# Editing an antibody Fv against a mitochondrial inner membrane protease subunit

Target, a mitochondrial inner membrane protease subunit from Psoroptidia: MMIIKMNFLYWTTKVIRMNFHTTRNYRQLTKSLNATKKLFVYNDKQNIIGTFDKLKNAIRTFTVVVATTWCITRYFAEPILLQGPSMEPTILHNDIIIAEKYTAAFHRNDYKRGDIVVVRSPMNPHQFICKRIAAMPGDIISERFHFSNYRQTVQKGHVWLMGDNKTNSTDSREFGALPMGLIIGRVIYRIWPLNRIENLKNQFVESNKKDF

Starting Fv (heavy chain H: and light chain L:, each numbered sequentially; target residues take no prefix): VH: DVQLQESGPSLVKPSQTLSLTCSVTGDSITRGLWSWIRKFPGNRLEYMGYVNSKGKVYYNPSLKSRISITRDTSKNQYYLDLNSVTTEDTATYYCANLGRFYWGQGTLVTVSA VL: DIVLTQSPATLSVTPGNSVSLSCRASQSVEMMLHWYQQKSHESPRLLIKYAEFRQSGIPSRFRGRGRGTRFRLSINSVETEDFGMYFCQQQSQGTFTFGGGTKLEIK

The predicted pose of the binder on its target:
Amino acid sequence: MMIIKMNFLYWTTKVIRMNFHTTRNYRQLTKSLNATKKLFVYNDKQNIIGTFDKLKNAIRTFTVVVATTWCITRYFAEPILLQGPSMEPTILHNDIIIAEKYTAAFHRNDYKRGDIVVVRSPMNPHQFICKRIAAMPGDIISERFHFSNYRQTVQKGHVWLMGDNKTNSTDSREFGALPMGLIIGRVIYRIWPLNRIENLKNQFVESNKKDF
Amino acid sequence: DVQLQESGPSLVKPSQTLSLTCSVTGDSITRGLWSWIRKFPGNRLEYMGYVNSKGKVYYNPSLKSRISITRDTSKNQYYLDLNSVTTEDTATYYCANLGRFYWGQGTLVTVSA
Amino acid sequence: DIVLTQSPATLSVTPGNSVSLSCRASQSVEMMLHWYQQKSHESPRLLIKYAEFRQSGIPSRFRGRGRGTRFRLSINSVETEDFGMYFCQQQSQGTFTFGGGTKLEIK
């Protein structure tokens, strides 16, 4: 569909000047000029429509990519920069981890002892903390204290959270068991630094159960 | 079971210091957020301050100039000192752990000449 | 600092009817809002923690909901033992505040 645009302008000028001598040639020229004008106008409309189609497709593609990325990071998994000493040596300051968010959104009863979770802090609701699940609903927490043992059962729908760095962690020893609804994700991988990429899921730590 | 028990004088004269003790059994005061709360006549509750597991103390700004909260880990007790009291400080004083939701039974302290 | 506004200040109800108490925060506290009941001459009793979770031993007729700045405590089929004061309490940025309370009384 190749349309010759410049031919219309130059052709019109030359043909009009060359054919002053006969009326028959003028009528042929007029038909030819009209046909060329129609082709030239058609080509301009097709170019404008094609440009709008390309722009529309580009906008649609961008919108789909943004929406898809937003849905994935909101509902399935996201990278998180973790700061602080509470999960040392498992997770160090400035490690970047991948947290899956599917369990928190759709299967919140599928958490297990030993899972590392990201939760909204009970001490500051705009801050997130990373801890390990040390006890599940129905587990008995024993806390030794001088002359007596204090025992409590983890309430249904709650978890007992502990930092892996037990001497330097603010966790359920201070704020008690937390509702599973505060969990926003489960840590599955460390992806940064590159020399310490590691699968962090499905770690069960039995020793934490007895030291509460 | 965790139990918190307030103790101290029930009557304090204006301009004196109100001193209360909270004795904790069933948990260690080195764990959690040990606080003082008071209830005024008219059923208004006011948070006064707390001490955390590290011994750092945080106060309600409205009381900061005259409140002191301390602890004695060997006795498993923590203390409230409120200086320069007035009749407006008449209230029922509670010790509480707001992190684990433990409350004492409360002690009424009346400030009057 | 964060102000909790409870409404209504007083709520009169006939036993057997249902009620809803409101608590509004001046800033978002997400889910860090707790509901207490206090009867005369008693300590506050925790009913609902973290906006929606009943404390152990609390009857199922008590339900909490809300997130951010607006919270409600519902009592389905009020019983005679439910009359008293109700307080909301928040914790954010290391500060704790209480609402002014709602008195639930017999009509």

All structures and binding outcomes here are computed predictions, not measurements.

## H:p.Gly32Pro/L:p.Ser92Gly

H:p.Gly32Pro/L:p.Ser92Gly presumably makes the binder far inferior to the parent sequence, which remains the starting Fv. In the parent, H:Gly32 in CDR-H1 grazes Arg173 and Glu174, while L:Ser92 in CDR-L3 rests against Pro125. The variant has no reliable pose. Proline restricts the backbone and glycine removes a packing side chain, so either could be responsible.

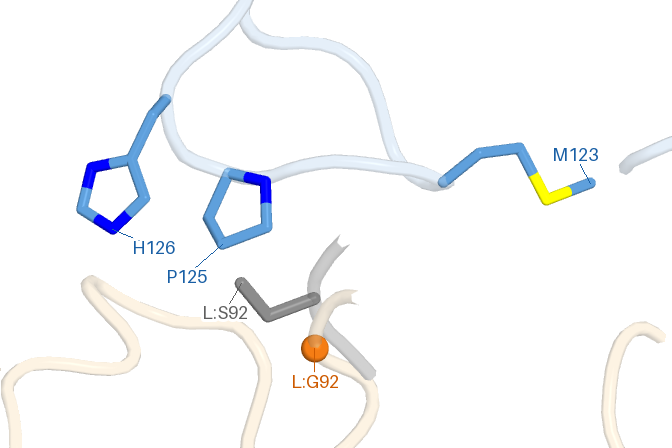
L:p.Ser92Gly near Met123, Pro125 and His126, with the old side chain gray, the new one orange and target residues blue. Throughout, dashed lines are the polar contacts of just the one model drawn; the text goes by what most predictions agree on, which may be fewer bonds.

## H:p.Lys54Thr/H:p.Gly99Asp

When it comes to H:p.Lys54Thr/H:p.Gly99Asp, predicted binding gets much worse, and the pair is dropped. H:Lys54 in CDR-H2 has no lasting target contact, whereas H:Gly99 in CDR-H3 lies beside Glu174, Phe175 and Gly176. No dependable complex emerges, but an aspartate next to an acid and an aromatic ring is a plausible liability.

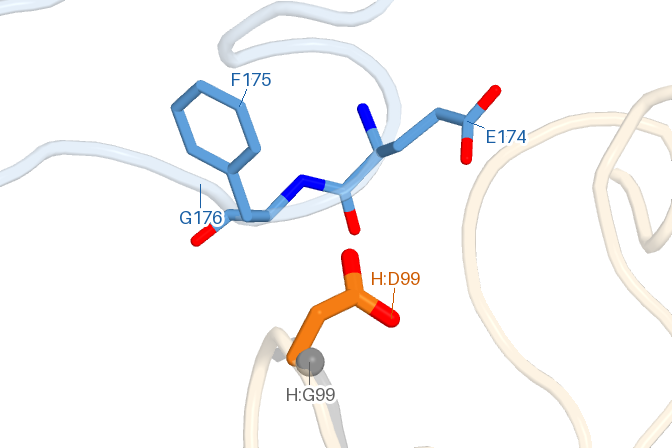
H:p.Gly99Asp near Glu174, Phe175 and Gly176, with the variant laid onto the parent's pose.

## H:p.Leu33Met/L:p.Gln93Met

The computed binding verdict on H:p.Leu33Met/L:p.Gln93Met is steady, so the parent stays. H:Met33 in CDR-H1 packs against Met123 as leucine does, one hydrophobic side chain standing in for another. L:Met93 in CDR-L3 keeps glutamine's glancing contact with Met123, Asn124 and Pro125, and only brushes His126 besides.

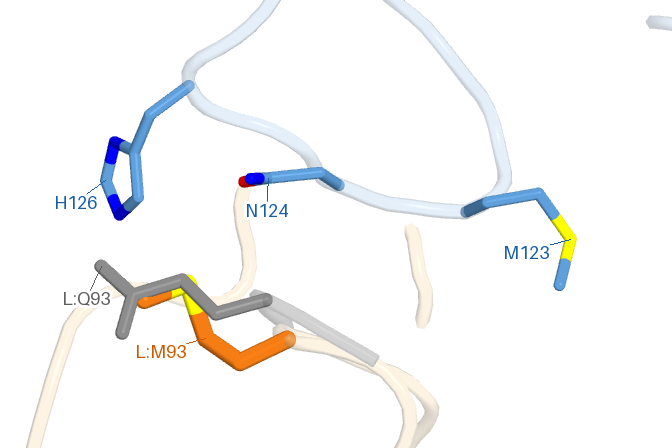
L:p.Gln93Met beside Met123, Asn124 and His126.

## H:p.Gly26Ala/H:p.Leu33Met

In the model, H:p.Gly26Ala/H:p.Leu33Met renders the binder stickier toward the target, and both edits enter the parent sequence. H:Gly26 in CDR-H1 skims Tyr150, and alanine skims Phe145 as well. H:Met33 again lies against Met123. These small differences hardly explain the gain. Alanine may steady the loop, but neither edit is tested alone.

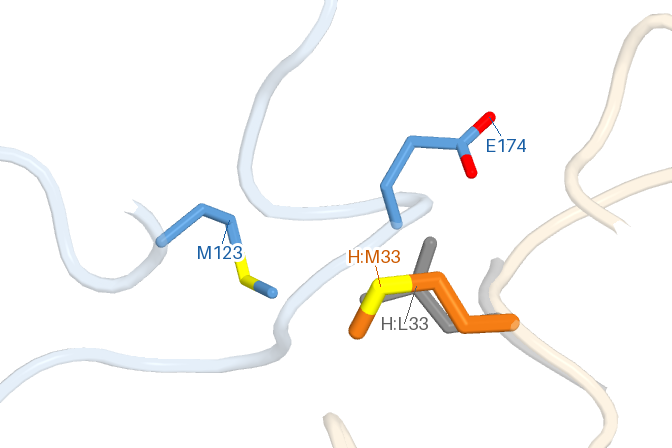
H:p.Leu33Met beside Met123 and Glu174.

## L:p.Val29Pro/L:p.Phe96Tyr

With L:p.Val29Pro/L:p.Phe96Tyr, predicted binding comes out far weaker than for the parent, which is retained. L:Val29 in CDR-L1 only grazes Pro125, and L:Phe96 in CDR-L3 makes no consistent contact. The variant cannot be placed with confidence, and the old contacts do not say why. These residues may support the shapes of their loops.

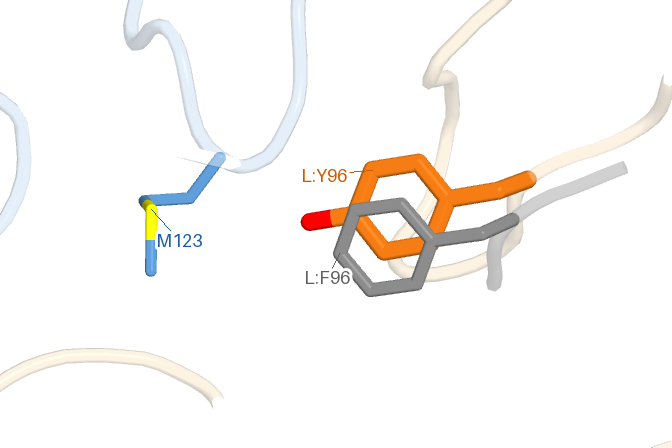
L:p.Phe96Tyr near Met123.

## H:p.Gly32Asn/L:p.Ser92Val

For target binding, H:p.Gly32Asn/L:p.Ser92Val presumably leaves the binder far inferior to the parent, so neither edit is kept. The H:Gly32 backbone now hydrogen-bonds to Glu174 in the parent, and L:Ser92 still meets Pro125. The variant yields no trustworthy pose. Either contact may be disturbed, and the two effects cannot be separated.

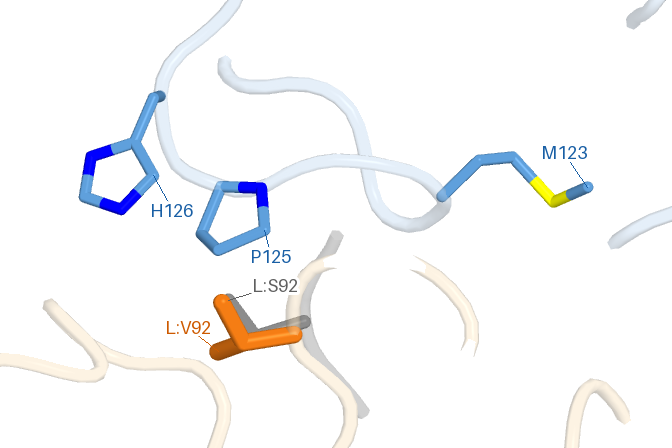
L:p.Ser92Val near Met123, Pro125 and His126.

## H:p.Ser53Asn/H:p.Tyr102Lys

As for H:p.Ser53Asn/H:p.Tyr102Lys, predicted binding stays about where it was, as does the parent. In CDR-H2, H:Asn53 trades serine's hydrogen bond to Glu174 for packing against Arg173 and Glu174. In CDR-H3, H:Lys102 gives up tyrosine's faint contact with Tyr150.

The pose shifts, and H:Arg100 loses its salt bridge to Glu143 and its packing against Glu174 and Phe175. CDR-H1 seems to compensate: H:Ser28 meets Tyr150, H:Thr30 hydrogen-bonds to Glu143, and H:Gly32 forms a backbone hydrogen bond with Arg173.

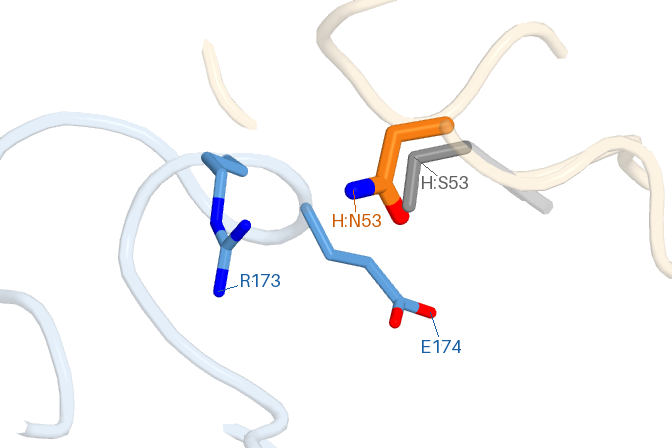
H:p.Ser53Asn beside Arg173 and Glu174, with the old binder laid onto the new pose.

## H:p.Arg31Ile/H:p.Gly32Phe

The predicted verdict on H:p.Arg31Ile/H:p.Gly32Phe is no real change in binding, and the parent stands. H:Arg31 in CDR-H1 forms a salt bridge with Glu143, whereas isoleucine packs against Phe147, Trp160 and Arg173. H:Phe32 replaces glycine's bond to Glu174 with packing against Trp160 and Gly176 and a backbone bond to Arg173.

In the shifted pose, H:Met33, H:Asn52 and H:Ser53 gain contacts with Glu174, while H:Arg100 lets go of Glu143, Glu174 and Phe175. New packing apparently offsets the lost charge pairs, and position H:32 can evidently hold a large ring.

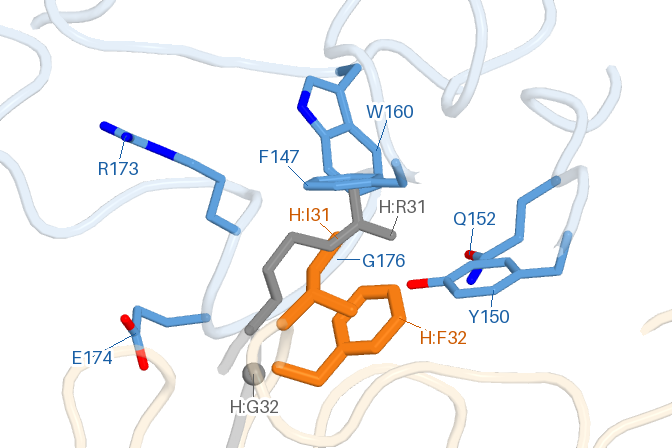
H:p.Arg31Ile/H:p.Gly32Phe among Phe147, Trp160, Arg173, Glu174 and Gly176, with the old binder laid onto the new pose.

## H:p.Gly32Tyr/H:p.Arg100Leu

H:p.Gly32Tyr/H:p.Arg100Leu is predicted to make the binder less sticky toward the target and is not carried forward. H:Tyr32 goes well beyond glycine's bond to Glu174, hydrogen-bonding to Gln152 and the Arg173 backbone and packing against Trp160, Arg173, Glu174 and Gly176. H:Leu100 in CDR-H3, however, merely brushes Gln152 and Gly176, where arginine pairs with Glu143 and lies along Glu174 and Phe175.

Elsewhere, L:Met32 leaves Leu182, L:Phe53 leaves His158, and L:Lys49 moves its hydrogen bond from Gln155 to His158. The losses probably outweigh what tyrosine adds.

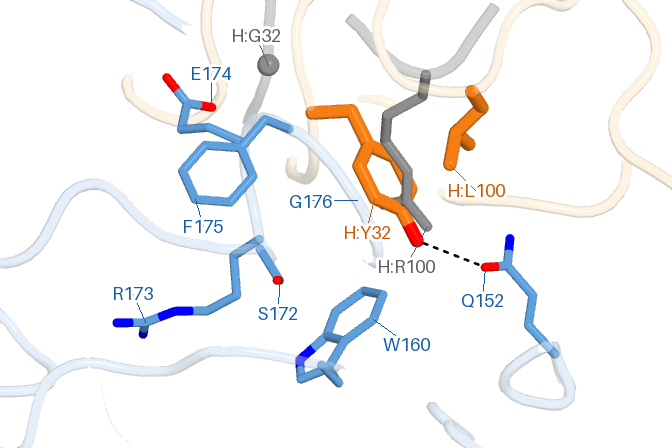
H:p.Gly32Tyr/H:p.Arg100Leu among Gln152, Trp160, Arg173, Glu174, Phe175 and Gly176.

## L:p.Ser92Trp

With L:p.Ser92Trp, computed binding comes out stronger than for the parent, and this variant takes its place. Serine packs only against Pro125, while tryptophan spans Arg120, Pro125 and His126. A broad aromatic ring suits the flat faces of these side chains, which probably explains the benefit of this single edit.

L:Glu52 also gains a salt bridge to Arg108, L:Lys49 a hydrogen bond to His158, and H:Arg31 packing against Glu174. The gain comes despite lost contacts between H:Ser53 and Glu174, L:Ser28 and His126, and L:Glu30 and Pro125.

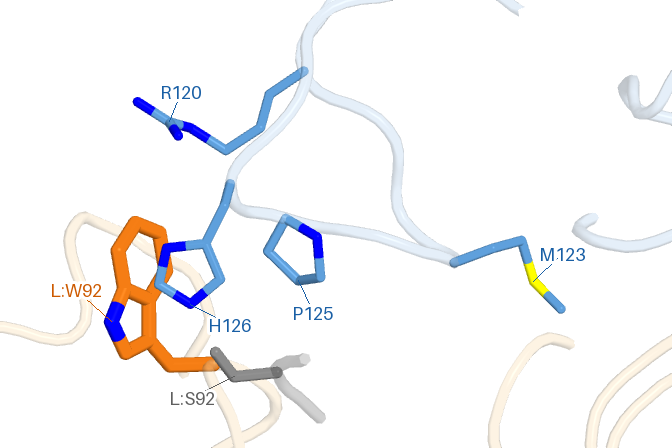
L:p.Ser92Trp beside Arg120, Met123, Pro125 and His126.

## L:p.Gln55Glu

L:p.Gln55Glu presumably leaves the binder on par with the parent in target binding, and it is not adopted. Both side chains at this CDR-L2 position make only fleeting contact with Gln155. The added negative charge seems to find nothing to attract or repel.

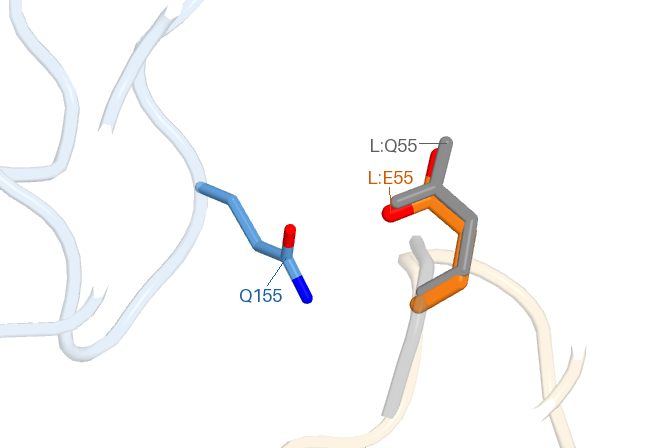
L:p.Gln55Glu near Gln155.

## H:p.Arg31Gly/L:p.Lys49Tyr

Turning to H:p.Arg31Gly/L:p.Lys49Tyr, predicted binding gets much worse, and the parent is kept. H:Arg31 packs against Glu174, and the framework residue L:Lys49 both touches and hydrogen-bonds to His158. The variant has no credible pose. Glycine offers no side chain to pack, and a rigid tyrosine may not reproduce lysine's flexible reach, so either edit could contribute.

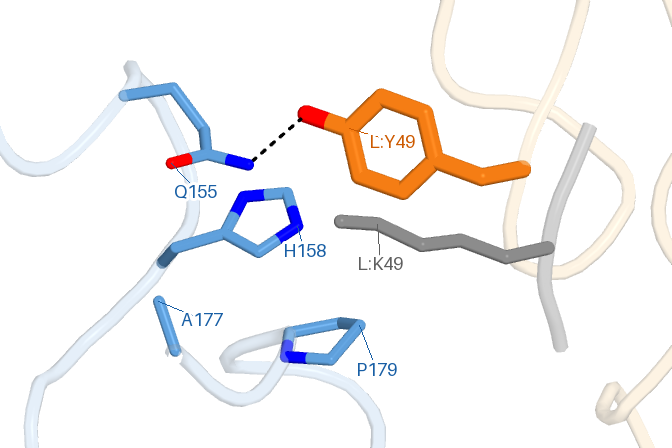
L:p.Lys49Tyr near Gln155, His158, Ala177 and Pro179.

## H:p.Gly99Leu/H:p.Arg100Lys

The modelled verdict on H:p.Gly99Leu/H:p.Arg100Lys is improved binding, and both edits join the parent sequence. Where glycine only skims Phe175, H:Leu99 packs against Pro122, Met123 and Phe175. H:Lys100 loses arginine's salt bridge to Glu143 but keeps the hydrogen bond to the Arg173 backbone and the packing against Glu174 and Phe175, adding Gly176.

H:Val2 and H:Asp27 also reach Tyr150, and L:Lys49 bonds to Gln155, while H:Arg31 leaves Glu174. Filling a hydrophobic gap is a plausible source of the gain, consistent with the result for aspartate at H:99, though neither edit is isolated.

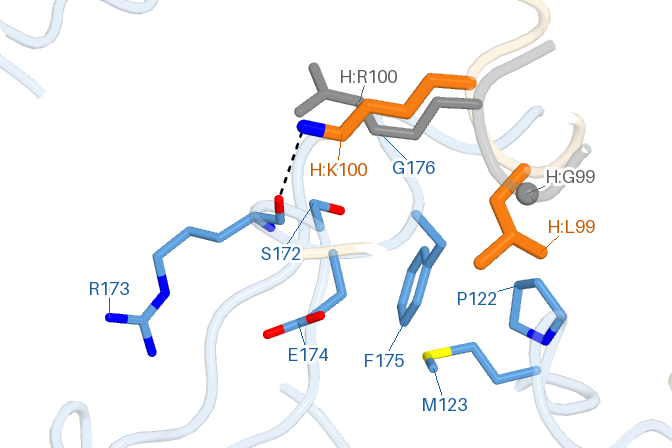
H:p.Gly99Leu/H:p.Arg100Lys beside Pro122, Met123, Arg173, Glu174, Phe175 and Gly176.

## L:p.Tyr50Ile/L:p.Phe53Tyr

In the model, L:p.Tyr50Ile/L:p.Phe53Tyr renders the binder far less sticky toward the target, and the parent stays. In CDR-L2, L:Tyr50 covers Leu178, Pro179 and Leu182, whereas isoleucine loses Leu178 and picks up Gly181. L:Tyr53 hydrogen-bonds to Arg108 and still touches Gly181, but gives up phenylalanine's packing against Pro179 and Leu182.

H:Arg31 returns to Glu174, but H:Asp27 loses Tyr150, H:Leu99 loses Pro122 and L:Lys49 loses its bond to Gln155. The new hydrogen bond seems a poor exchange for covering this hydrophobic patch.

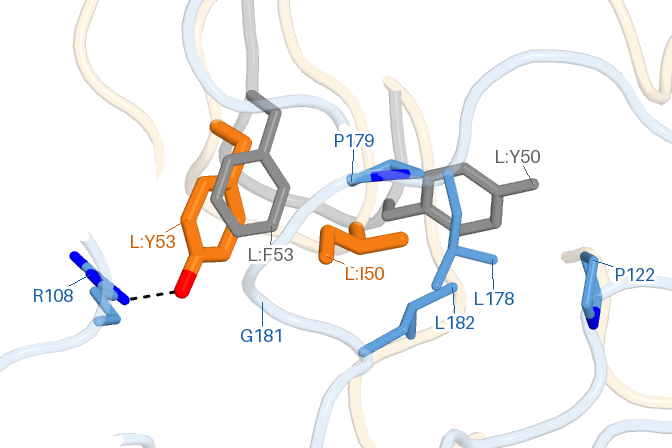
L:p.Tyr50Ile/L:p.Phe53Tyr beside Arg108, Leu178, Pro179, Gly181 and Leu182.

## The resulting design and what the target favors

The best design carries H:p.Gly26Ala/H:p.Leu33Met/H:p.Gly99Leu/H:p.Arg100Lys/L:p.Ser92Trp. It is predicted to bind far better than the starting Fv, with a confidently modelled interface.

Final sequence: VH: DVQLQESGPSLVKPSQTLSLTCSVTADSITRGMWSWIRKFPGNRLEYMGYVNSKGKVYYNPSLKSRISITRDTSKNQYYLDLNSVTTEDTATYYCANLLKFYWGQGTLVTVSA VL: DIVLTQSPATLSVTPGNSVSLSCRASQSVEMMLHWYQQKSHESPRLLIKYAEFRQSGIPSRFRGRGRGTRFRLSINSVETEDFGMYFCQQQWQGTFTFGGGTKLEIK

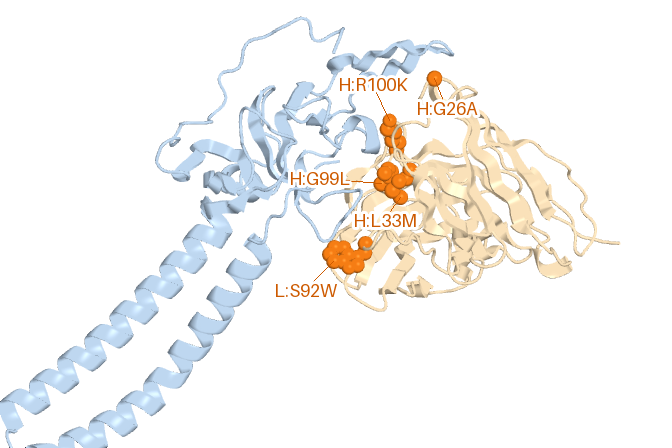
The whole final complex, with the target pale blue, the binder pale orange and side chains that differ from the start as orange spheres.

The predictions favor broad packing around the target's Arg120–His126 stretch. Tryptophan at L:92 has the clearest support, being tested alone. Leucine at H:99 bridges Pro122, Met123 and Phe175, and methionine or leucine at H:33 covers Met123. On a second hydrophobic patch, formed by Leu178, Pro179 and Leu182, the models prefer the aromatic pair L:Tyr50 and L:Phe53.

The favored design also keeps a long, basic side chain at H:100 along Arg173–Gly176. Small residues at H:26 and H:32 make backbone hydrogen bonds to Ser148 and Glu174. Polar side chains complete the interface: H:Arg31 pairs with Glu143, L:Glu30 with Arg120 and L:Glu52 with Arg108, while L:Lys49 bonds to Gln155 and His158.

The predictions argue against trading hydrophobic cover for one hydrogen bond, placing an acid at H:99 or leucine at H:100, introducing proline at H:32 or L:29, and replacing H:Arg31 and L:Lys49 together. Each warning comes from paired edits, so the individual culprit remains uncertain.